Substitutions in a nanobody modelled against CutA

The surface that the nanobody covered on the bacterial divalent-cation tolerance protein CutA comprised the end of a helix, the loop following it, and neighbouring patches of helix, loop and strand. Nothing here was measured: every structure and every effect on binding is a computed prediction.

Target sequence: MNDPLLVLTTYPDQEGAERLAAELVRARLAACVNVLPAVRSFYLWEGRENSGTEHQLFIKTRDALYPQVESAILDAHPYELPEIIATTISRGLPGYLNWIESSTS

Starting nanobody: EVQLVESGGGLVQAGGSLRLSCAASGSSVSISRVGWYRQAPGKQRVVVASIYRKGYTYYSNSVKGRFTISRDNAKNTVYLQMNSLKPEDTAVYYCWLRDSDHTNYWGQGTQVTVSS

Co-folded model of the target and the binder:
Amino acid sequence: MNDPLLVLTTYPDQEGAERLAAELVRARLAACVNVLPAVRSFYLWEGRENSGTEHQLFIKTRDALYPQVESAILDAHPYELPEIIATTISRGLPGYLNWIESSTS
Amino acid sequence: EVQLVESGGGLVQAGGSLRLSCAASGSSVSISRVGWYRQAPGKQRVVVASIYRKGYTYYSNSVKGRFTISRDNAKNTVYLQMNSLKPEDTAVYYCWLRDSDHTNYWGQGTQVTVSS
């Protein structure tokens, strides 16, 4: 079984975020990808305060496909260390969860 | 095993242009993405422009419309054409490459100084 998985990543520009989203769905690595309006990121890097604008992607996929999703994001991403994190979808509408499985390969 | 050498930096007046080059040498490696970062004095290194193996480009908002990235596969070289330069473009510019195994390589950097 491939537990349904939510992968989160950001992308610095809208056009690139939407291109990545479309590529993931076309490759059947994700059932659905949401691209959210710009978000502000705040963090410390090498002890310095930083902030920036990014576009958040929510990627609905299966646990077994995580390595391929990660690889696709790394291929397309302009950052040396892009945000790529994931969490298990522990509950959901059964028909939707089934659709995630049937829509991915 | 991959070496990246930047050139083309220098001193230029605001409004001027420079063309940076980054020559890649070493082992045959499949490139996923190649591009340029810059680091201004006292600041962190940030992405400027990059080109994906499928040809898509990325430009930071601060340089979009002024800078153009291109590559010459025959010469194993990537270029950054920098037009309409501003004092805030002053930085050390680093070539950056990610291969298909997602290993990152960096050049040693080339200084660009834009005087007002």
């Amino acid at each position: 079984m491939n537990d349904p998985l939510l992968v989160l990543t950001t992308y610095p520009d809208q056009e690139g975020a939407e291109r990545l989203a479309a590529e993931l769905v076309r490759a059947r690595l994700a059932a659905c990808v949401n691209v959210l309006p710009a978000v502000r990121s705040f963090y410390l890097w090498e002890g310095r305060e930083n902030s920036g604008t990014e576009h958040q992607l929510f990627i609905k996929t299966r646990d077994a496909l995580y390595p391929q999703v990660e690889s696709a994001i790394l291929d397309a991403h302009p950052y040396e260390l892009p945000e790529i994190i994931a969490t298990t979808i522990s509950r959901g509408l059964p028909g939707y969860l089934n659709w995630i499985e049937s829509s991915t390969s | 095993e991959v070496q990246l050498v930047e050139s083309g930096g220098g001193l230029v007046q605001a409004g001027g242009s420079l063309r940076l080059s980054c020559a890649a040498s070493g082992s045959s490696v499949s490139i996923s993405r190649v591009g340029w970062y810059r680091q201004a004095p006292g600041k962190q290194r940030v992405v400027v422009a990059s080109i994906y193996r499928k040809g898509y480009t990325y430009y930071s908002n601060s340089v979009k419309g002024r800078f153009t990235i291109s590559r010459d596969n025959a010469k194993n070289t990537v270029y950054l054409q920098m037009n309409s330069l501003k004092p805030e473009d002053t930085a050390v510019y680093y070539c950056w490459l990610r291969d298909s195994d997602h290993t990152n390589y960096w050049g040693q950097g080339t200084q660009v100084t834009v005087s007002s």

Residues are numbered sequentially along each chain, without an antibody numbering scheme. All substitutions were in the binder, and each step was made in and compared with the parent, the best design up to that point.

The first step was Y52→N in CDR2, where the tyrosine lay against target D75 and A76. Predicted affinity rose, and the variant became the parent. The asparagine only grazed those residues, while binder R33 gained a hydrogen bond to the target D75 backbone and binder R53 stopped packing against D75. Removing the ring may have let nearby side chains settle against the helix end.

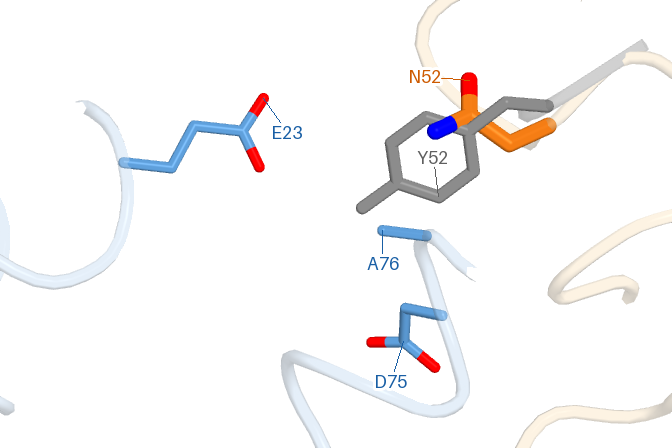
Y52→N beside target E23, D75 and A76, with the old side chain gray, the new one orange and target residues blue, as in all close-ups. These views use one predicted model apiece and draw its polar contacts as dashes; a bond that most other predictions lack is treated as absent in the text.

Step 2 was S32→D + K54→E. S32 in CDR1 hydrogen-bonded to target D75, and K54 in CDR2 lay just within reach of target E23. The variant ranked far worse, and no reliable complex was obtained. Each substitution put a carboxylate near an acidic target residue, making repulsion a likely cause.

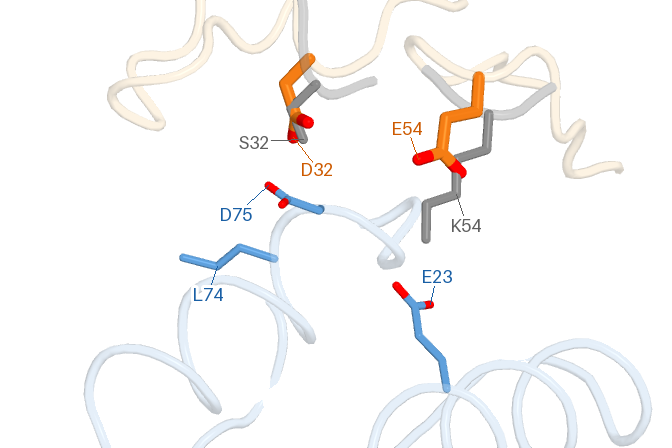
S32→D + K54→E with target E23, L74 and D75.

In step 3, D101→S changed a CDR3 residue with no persistent target contact. Computed binding was essentially unchanged, and the parent was kept. The serine also stayed clear of the target, which probably explained the indifference.

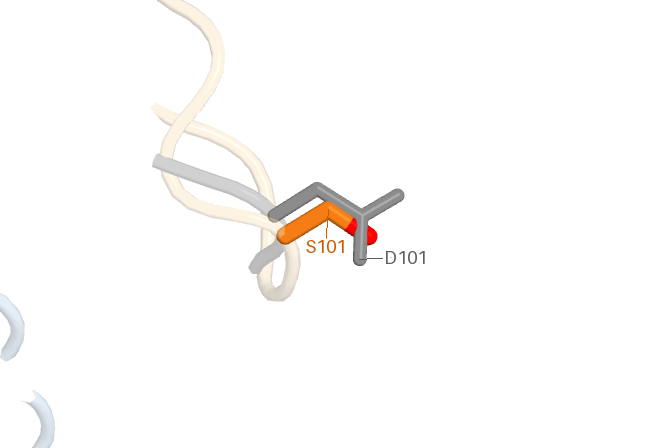
D101→S, with no target residue near enough to be drawn.

Step 4 tested R33→S in CDR1. The arginine hydrogen-bonded to the backbone of target D75 and A76 and rested on A76 and H77. A large predicted loss followed, with no dependable binding pose. Serine was presumably too short to reach that backbone or fill the space beside it.

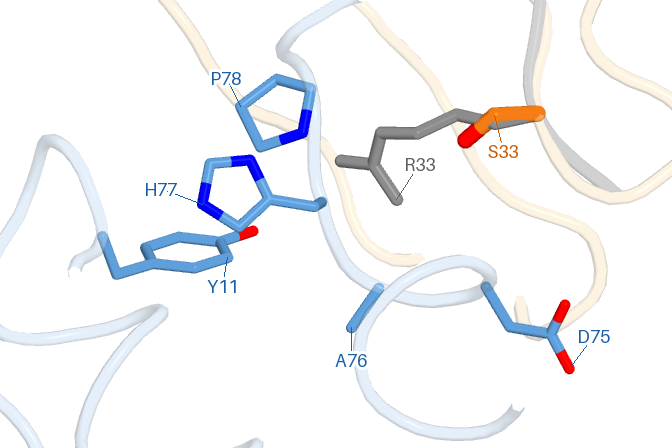
R33→S overlaid on the parent's pose, near target D75, A76, H77 and P78.

Step 5 combined K54→E + Y58→K in CDR2. K54 sat at the fringe of target E23, while the Y58 ring covered target P12, D13 and P78. The pair badly underperformed in silico and could not be placed confidently. Lysine lacks a flat face to lay against prolines, but K54→E had also featured in the loss at step 2, so either could have been responsible.

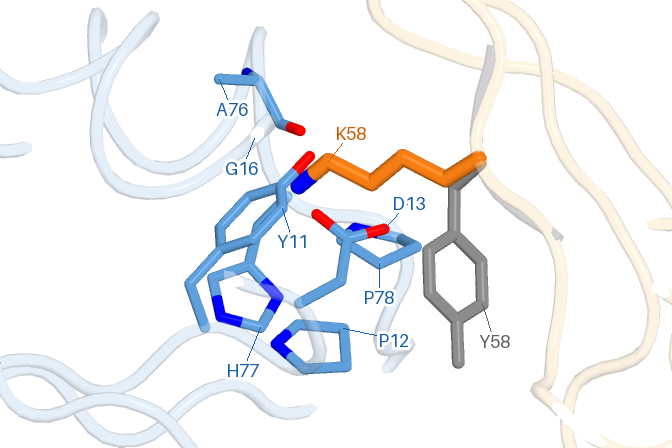
Y58→K overlaid on the parent's pose, near target P12, D13 and P78.

Y58→S + N104→K made up step 6. Besides the tyrosine over the target prolines, it replaced a CDR3 asparagine that touched target E80 and hydrogen-bonded to its backbone. Predicted affinity fell sharply, and the model found no convincing arrangement. Serine would have left the prolines uncovered, and any attraction between lysine and E80 was apparently insufficient to compensate.

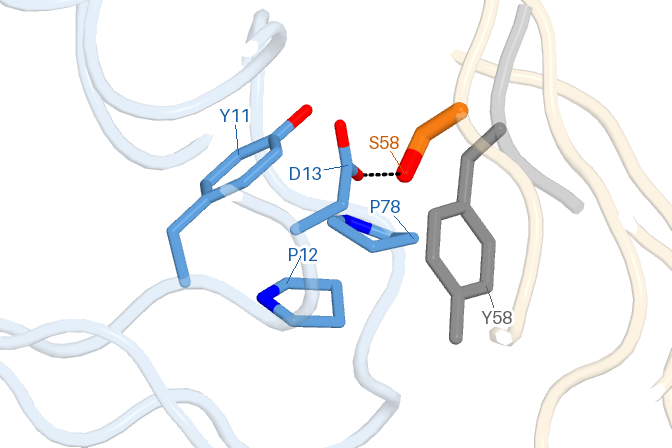
Y58→S with target Y11, P12, D13 and P78.

Step 7, Y58→L + N104→Y, revisited the same residues, one on the proline patch and the other on target E80. Computed binding went down steeply, again without a trustworthy pose. Leucine is hydrophobic but not flat, and tyrosine may have been too bulky at 104; their effects could not be separated.

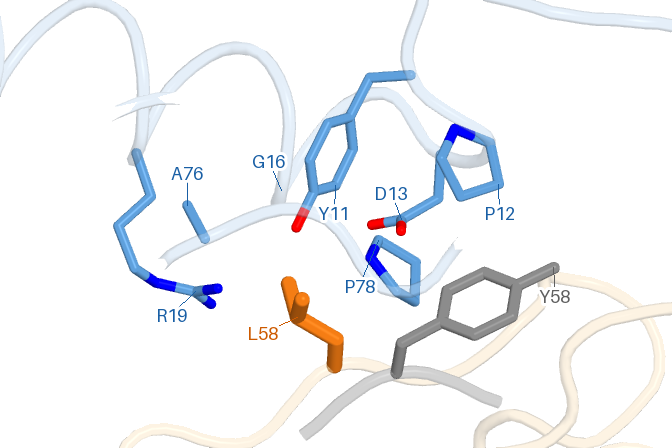
Y58→L with target P12, D13, A76 and P78.

In step 8, Y58→F + R98→I paired the tyrosine on the prolines with a CDR3 arginine that touched target L74 and hydrogen-bonded to the backbone of L74, H77, Y79 and E80. This variant ranked much worse, and its placement was uncertain. Phenylalanine retained the ring, whereas an isoleucine side chain cannot donate hydrogen bonds to backbone carbonyls. Loss of the arginine was therefore the likelier cause, although it was not tested alone.

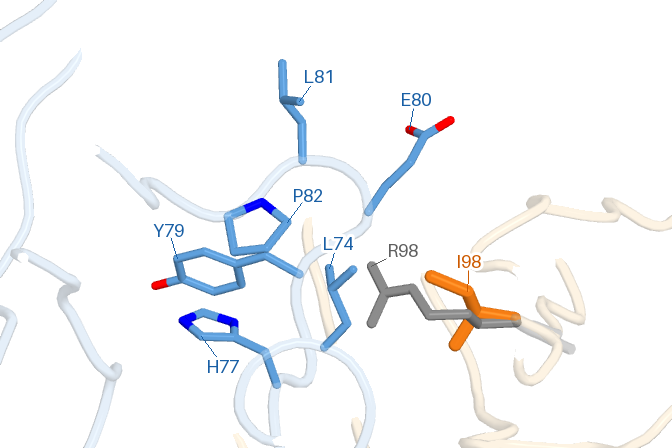
R98→I overlaid on the parent's pose, near target L74, H77, Y79 and E80.

Step 9 introduced Y56→L in CDR2, where the ring leaned on target R19. The result was a predicted loss. Leucine touched both R19 and A76 of the target, and binder N52 gained a hydrogen bond to the D75 backbone. However, binder Y58 lost contact with target D13, and binder W96 with target P78. An aromatic face probably suited the arginine's flat, charged group better than an aliphatic side chain did.

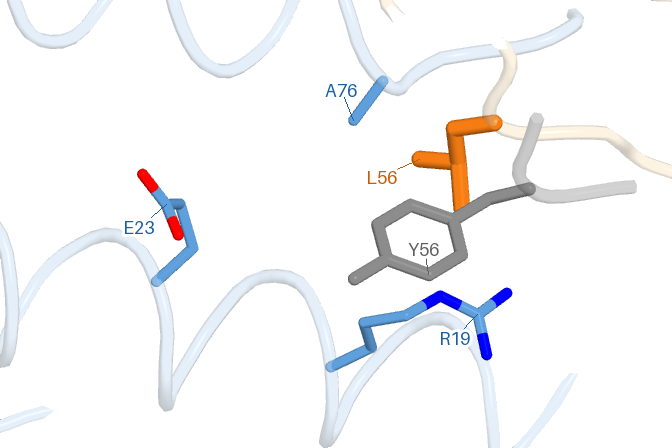
Y56→L with target R19, E23 and A76.

Step 10 examined S32→D alone, replacing the serine that hydrogen-bonded to target D75. Predicted affinity fell. The new carboxylate sat close to that of D75, and binder R33 lost its hold on target A76, as did binder Y56 on target R19. A new hydrogen bond from binder Q44 to target Y43 did not offset this. Repulsion was the probable cause, and the greater loss in step 2 suggested that K54→E had added harm of its own.

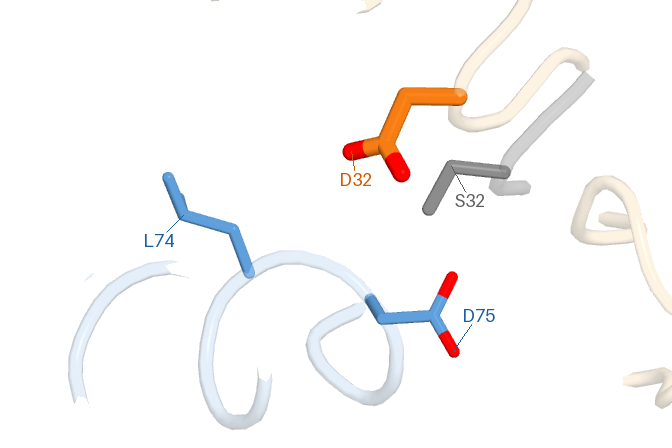
S32→D with target L74 and D75.

Step 11 was S32→K + Y59→N, changing the same partner of target D75 and a CDR2 tyrosine with no lasting target contact. The variant underperformed in silico. The lysine hydrogen-bonded to target S71 and lay along L74 and D75, but formed no salt bridge. Binder N59 brushed target D13, and binder N52 gained packing and hydrogen bonds with D75. These added contacts did not explain the loss.

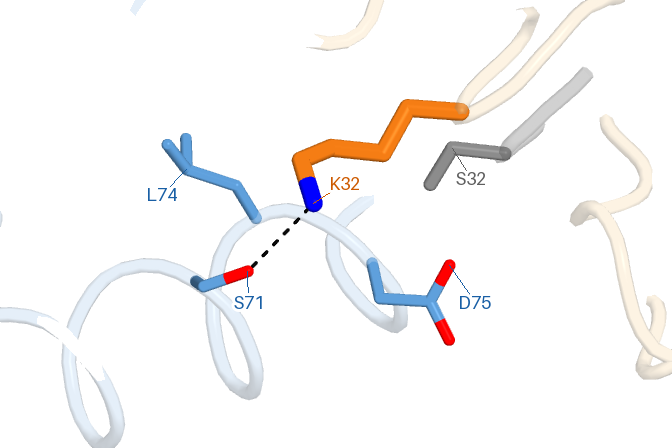
S32→K with target S71, L74 and D75.

Step 12 joined Y59→R + N104→V. The tyrosine stood clear of the target, while the asparagine held target E80 by packing and a backbone hydrogen bond. Computed binding went down. R59 found no partner and V104 scarcely reached E80; binder W96 also left target P78, and binder R98 lost its bond to the target H77 backbone. Valine may have loosened CDR3, though Y59 was replaced in both this step and the previous one and could have mattered indirectly.

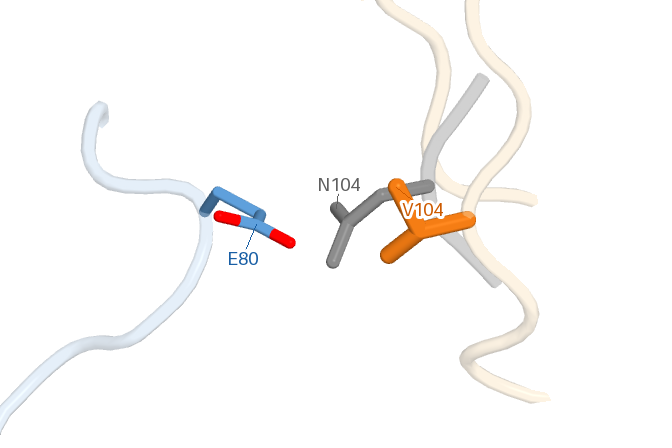
N104→V with target E80.

Step 13 was R33→H + Y56→Q. The arginine bound the backbone of target D75 and A76 and lay on A76 and H77, and the tyrosine rested on target R19. This variant ranked far better and became the parent. H33 kept the packing and hydrogen-bonded to the backbone of D75 and H77. Q56 stayed on R19 and hydrogen-bonded to target E23, which also formed a salt bridge with binder K54, while binder Q44 lost its bond to target N50. Histidine plausibly offered both bulk and hydrogen bonding with less flexibility than arginine, but this step alone could not apportion the gain.

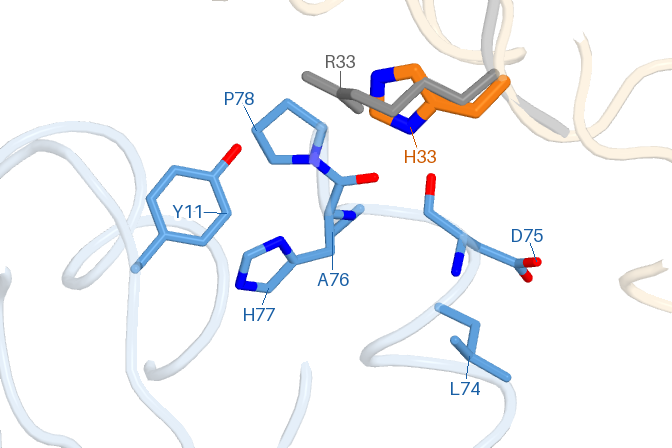
R33→H with target D75, A76, H77 and P78.

In step 14, H102→K replaced a CDR3 histidine that lay on target S71 and L74 and hydrogen-bonded to D75. Predicted affinity dropped markedly. Lysine preserved the packing but lost the hydrogen bond, and made no salt bridge in its place. The position seemed to depend on a well-placed polar ring more than on positive charge.

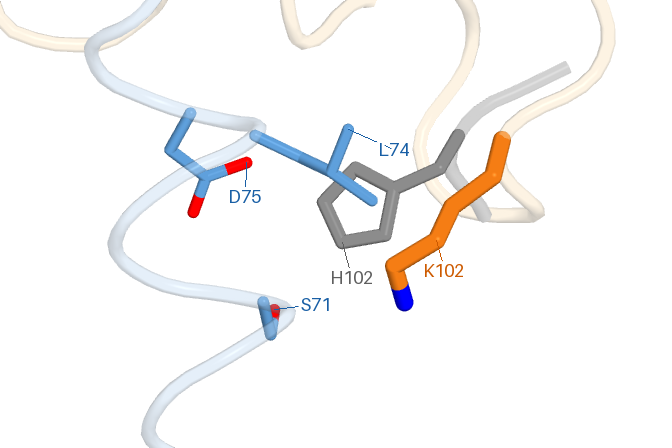
H102→K with target S71, L74 and D75.

Step 15 applied S50→N + Y58→W in CDR2, where the serine touched target P78 and the tyrosine spanned P12, D13 and P78. The predicted loss was large, and no credible pose emerged. Enlarging both side chains around the same proline may have overcrowded it.

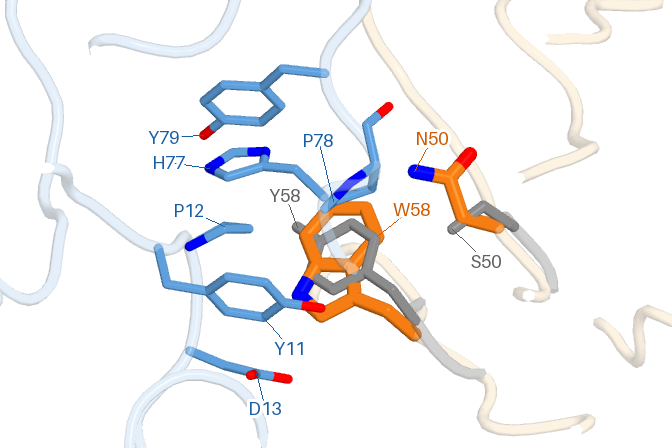
S50→N + Y58→W overlaid on the parent's pose, near target P12, D13 and P78.

Step 16 was Q56→Y + D101→S. The glutamine touched target R19 and hydrogen-bonded to E23, while the aspartate made no stable contact. The variant outperformed the parent in silico and replaced it. Y56 lay on R19 again, and S101 remained free. The bonds from binder positions 54 and 56 to target E23 disappeared, as did one from binder Q44 to target W45. Meanwhile, binder N52 bonded to the target D75 backbone and binder R53 formed a salt bridge with D75. Because D101→S had been neutral earlier, the restored tyrosine probably supplied the gain. This design differed from the step 3 variant only by R33→H, which pointed to histidine as the source of the improvement in step 13.

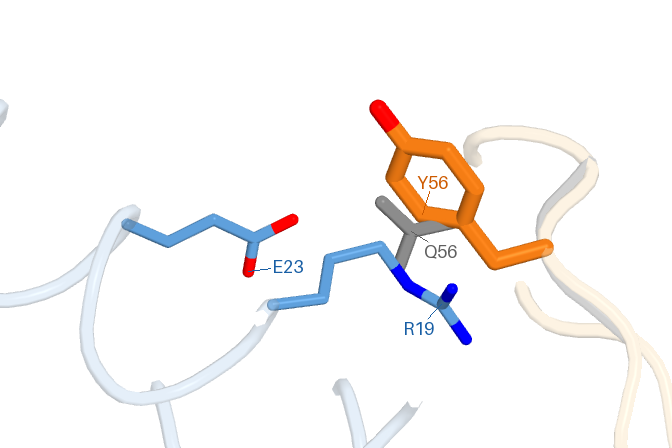
Q56→Y with target R19 and E23.

Step 17 tested R53→N + Y58→I in CDR2, replacing the arginine salt-bridged to target D75 and the tyrosine over P12, D13 and P78. Computed binding went down substantially, and the binder shifted on the target. N53 made no regular contact, and I58 touched target Y11 and P78 but no longer P12 or D13. Binder S32 and N52 lost their bonds to D75, and binder W96 left target E80. Weakening two anchors at once probably allowed the movement.

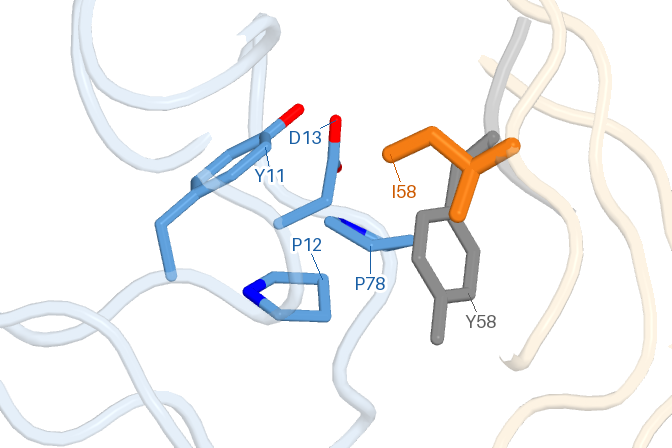
Y58→I with target Y11, P12, D13 and P78.

The best design overall was that of step 16, carrying R33→H + Y52→N + D101→S relative to the start. It ranked far better than the starting nanobody, and its interface was predicted with confidence.

Final nanobody: EVQLVESGGGLVQAGGSLRLSCAASGSSVSISHVGWYRQAPGKQRVVVASINRKGYTYYSNSVKGRFTISRDNAKNTVYLQMNSLKPEDTAVYYCWLRDSSHTNYWGQGTQVTVSS

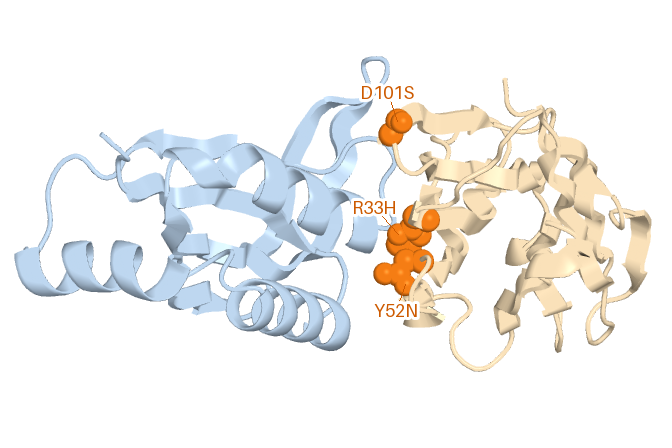
The final complex, with the target pale blue, the binder pale orange and side chains that differ from the start as orange spheres.

Overall, the predictions favored a binder that supplied hydrogen bonds to the exposed target backbone from L74 to E80, using histidine at binder position 33, arginine at 98 and the framework residue Y37. Around target D75, they favored compact polar side chains at 32, 52 and 102 (serine, asparagine and histidine), together with the R53 salt bridge. Aromatic binder residues covered the flatter features: Y56 on target R19, Y58 on P12 and P78, W96 on P78 and E80, and W106 on E80, beside binder N104. Every variant lacking Y58 ranked far worse, although each carried a second substitution, and the evidence for R53, R98 and N104 likewise came only from pairs. Position 101 tolerated either residue tried. The predictions argued against acidic side chains facing target D75 and probably E23, against serine at 33 or leucine at 56, and against replacing a fitted hydrogen-bonding residue with lysine merely to match the target's negative charge.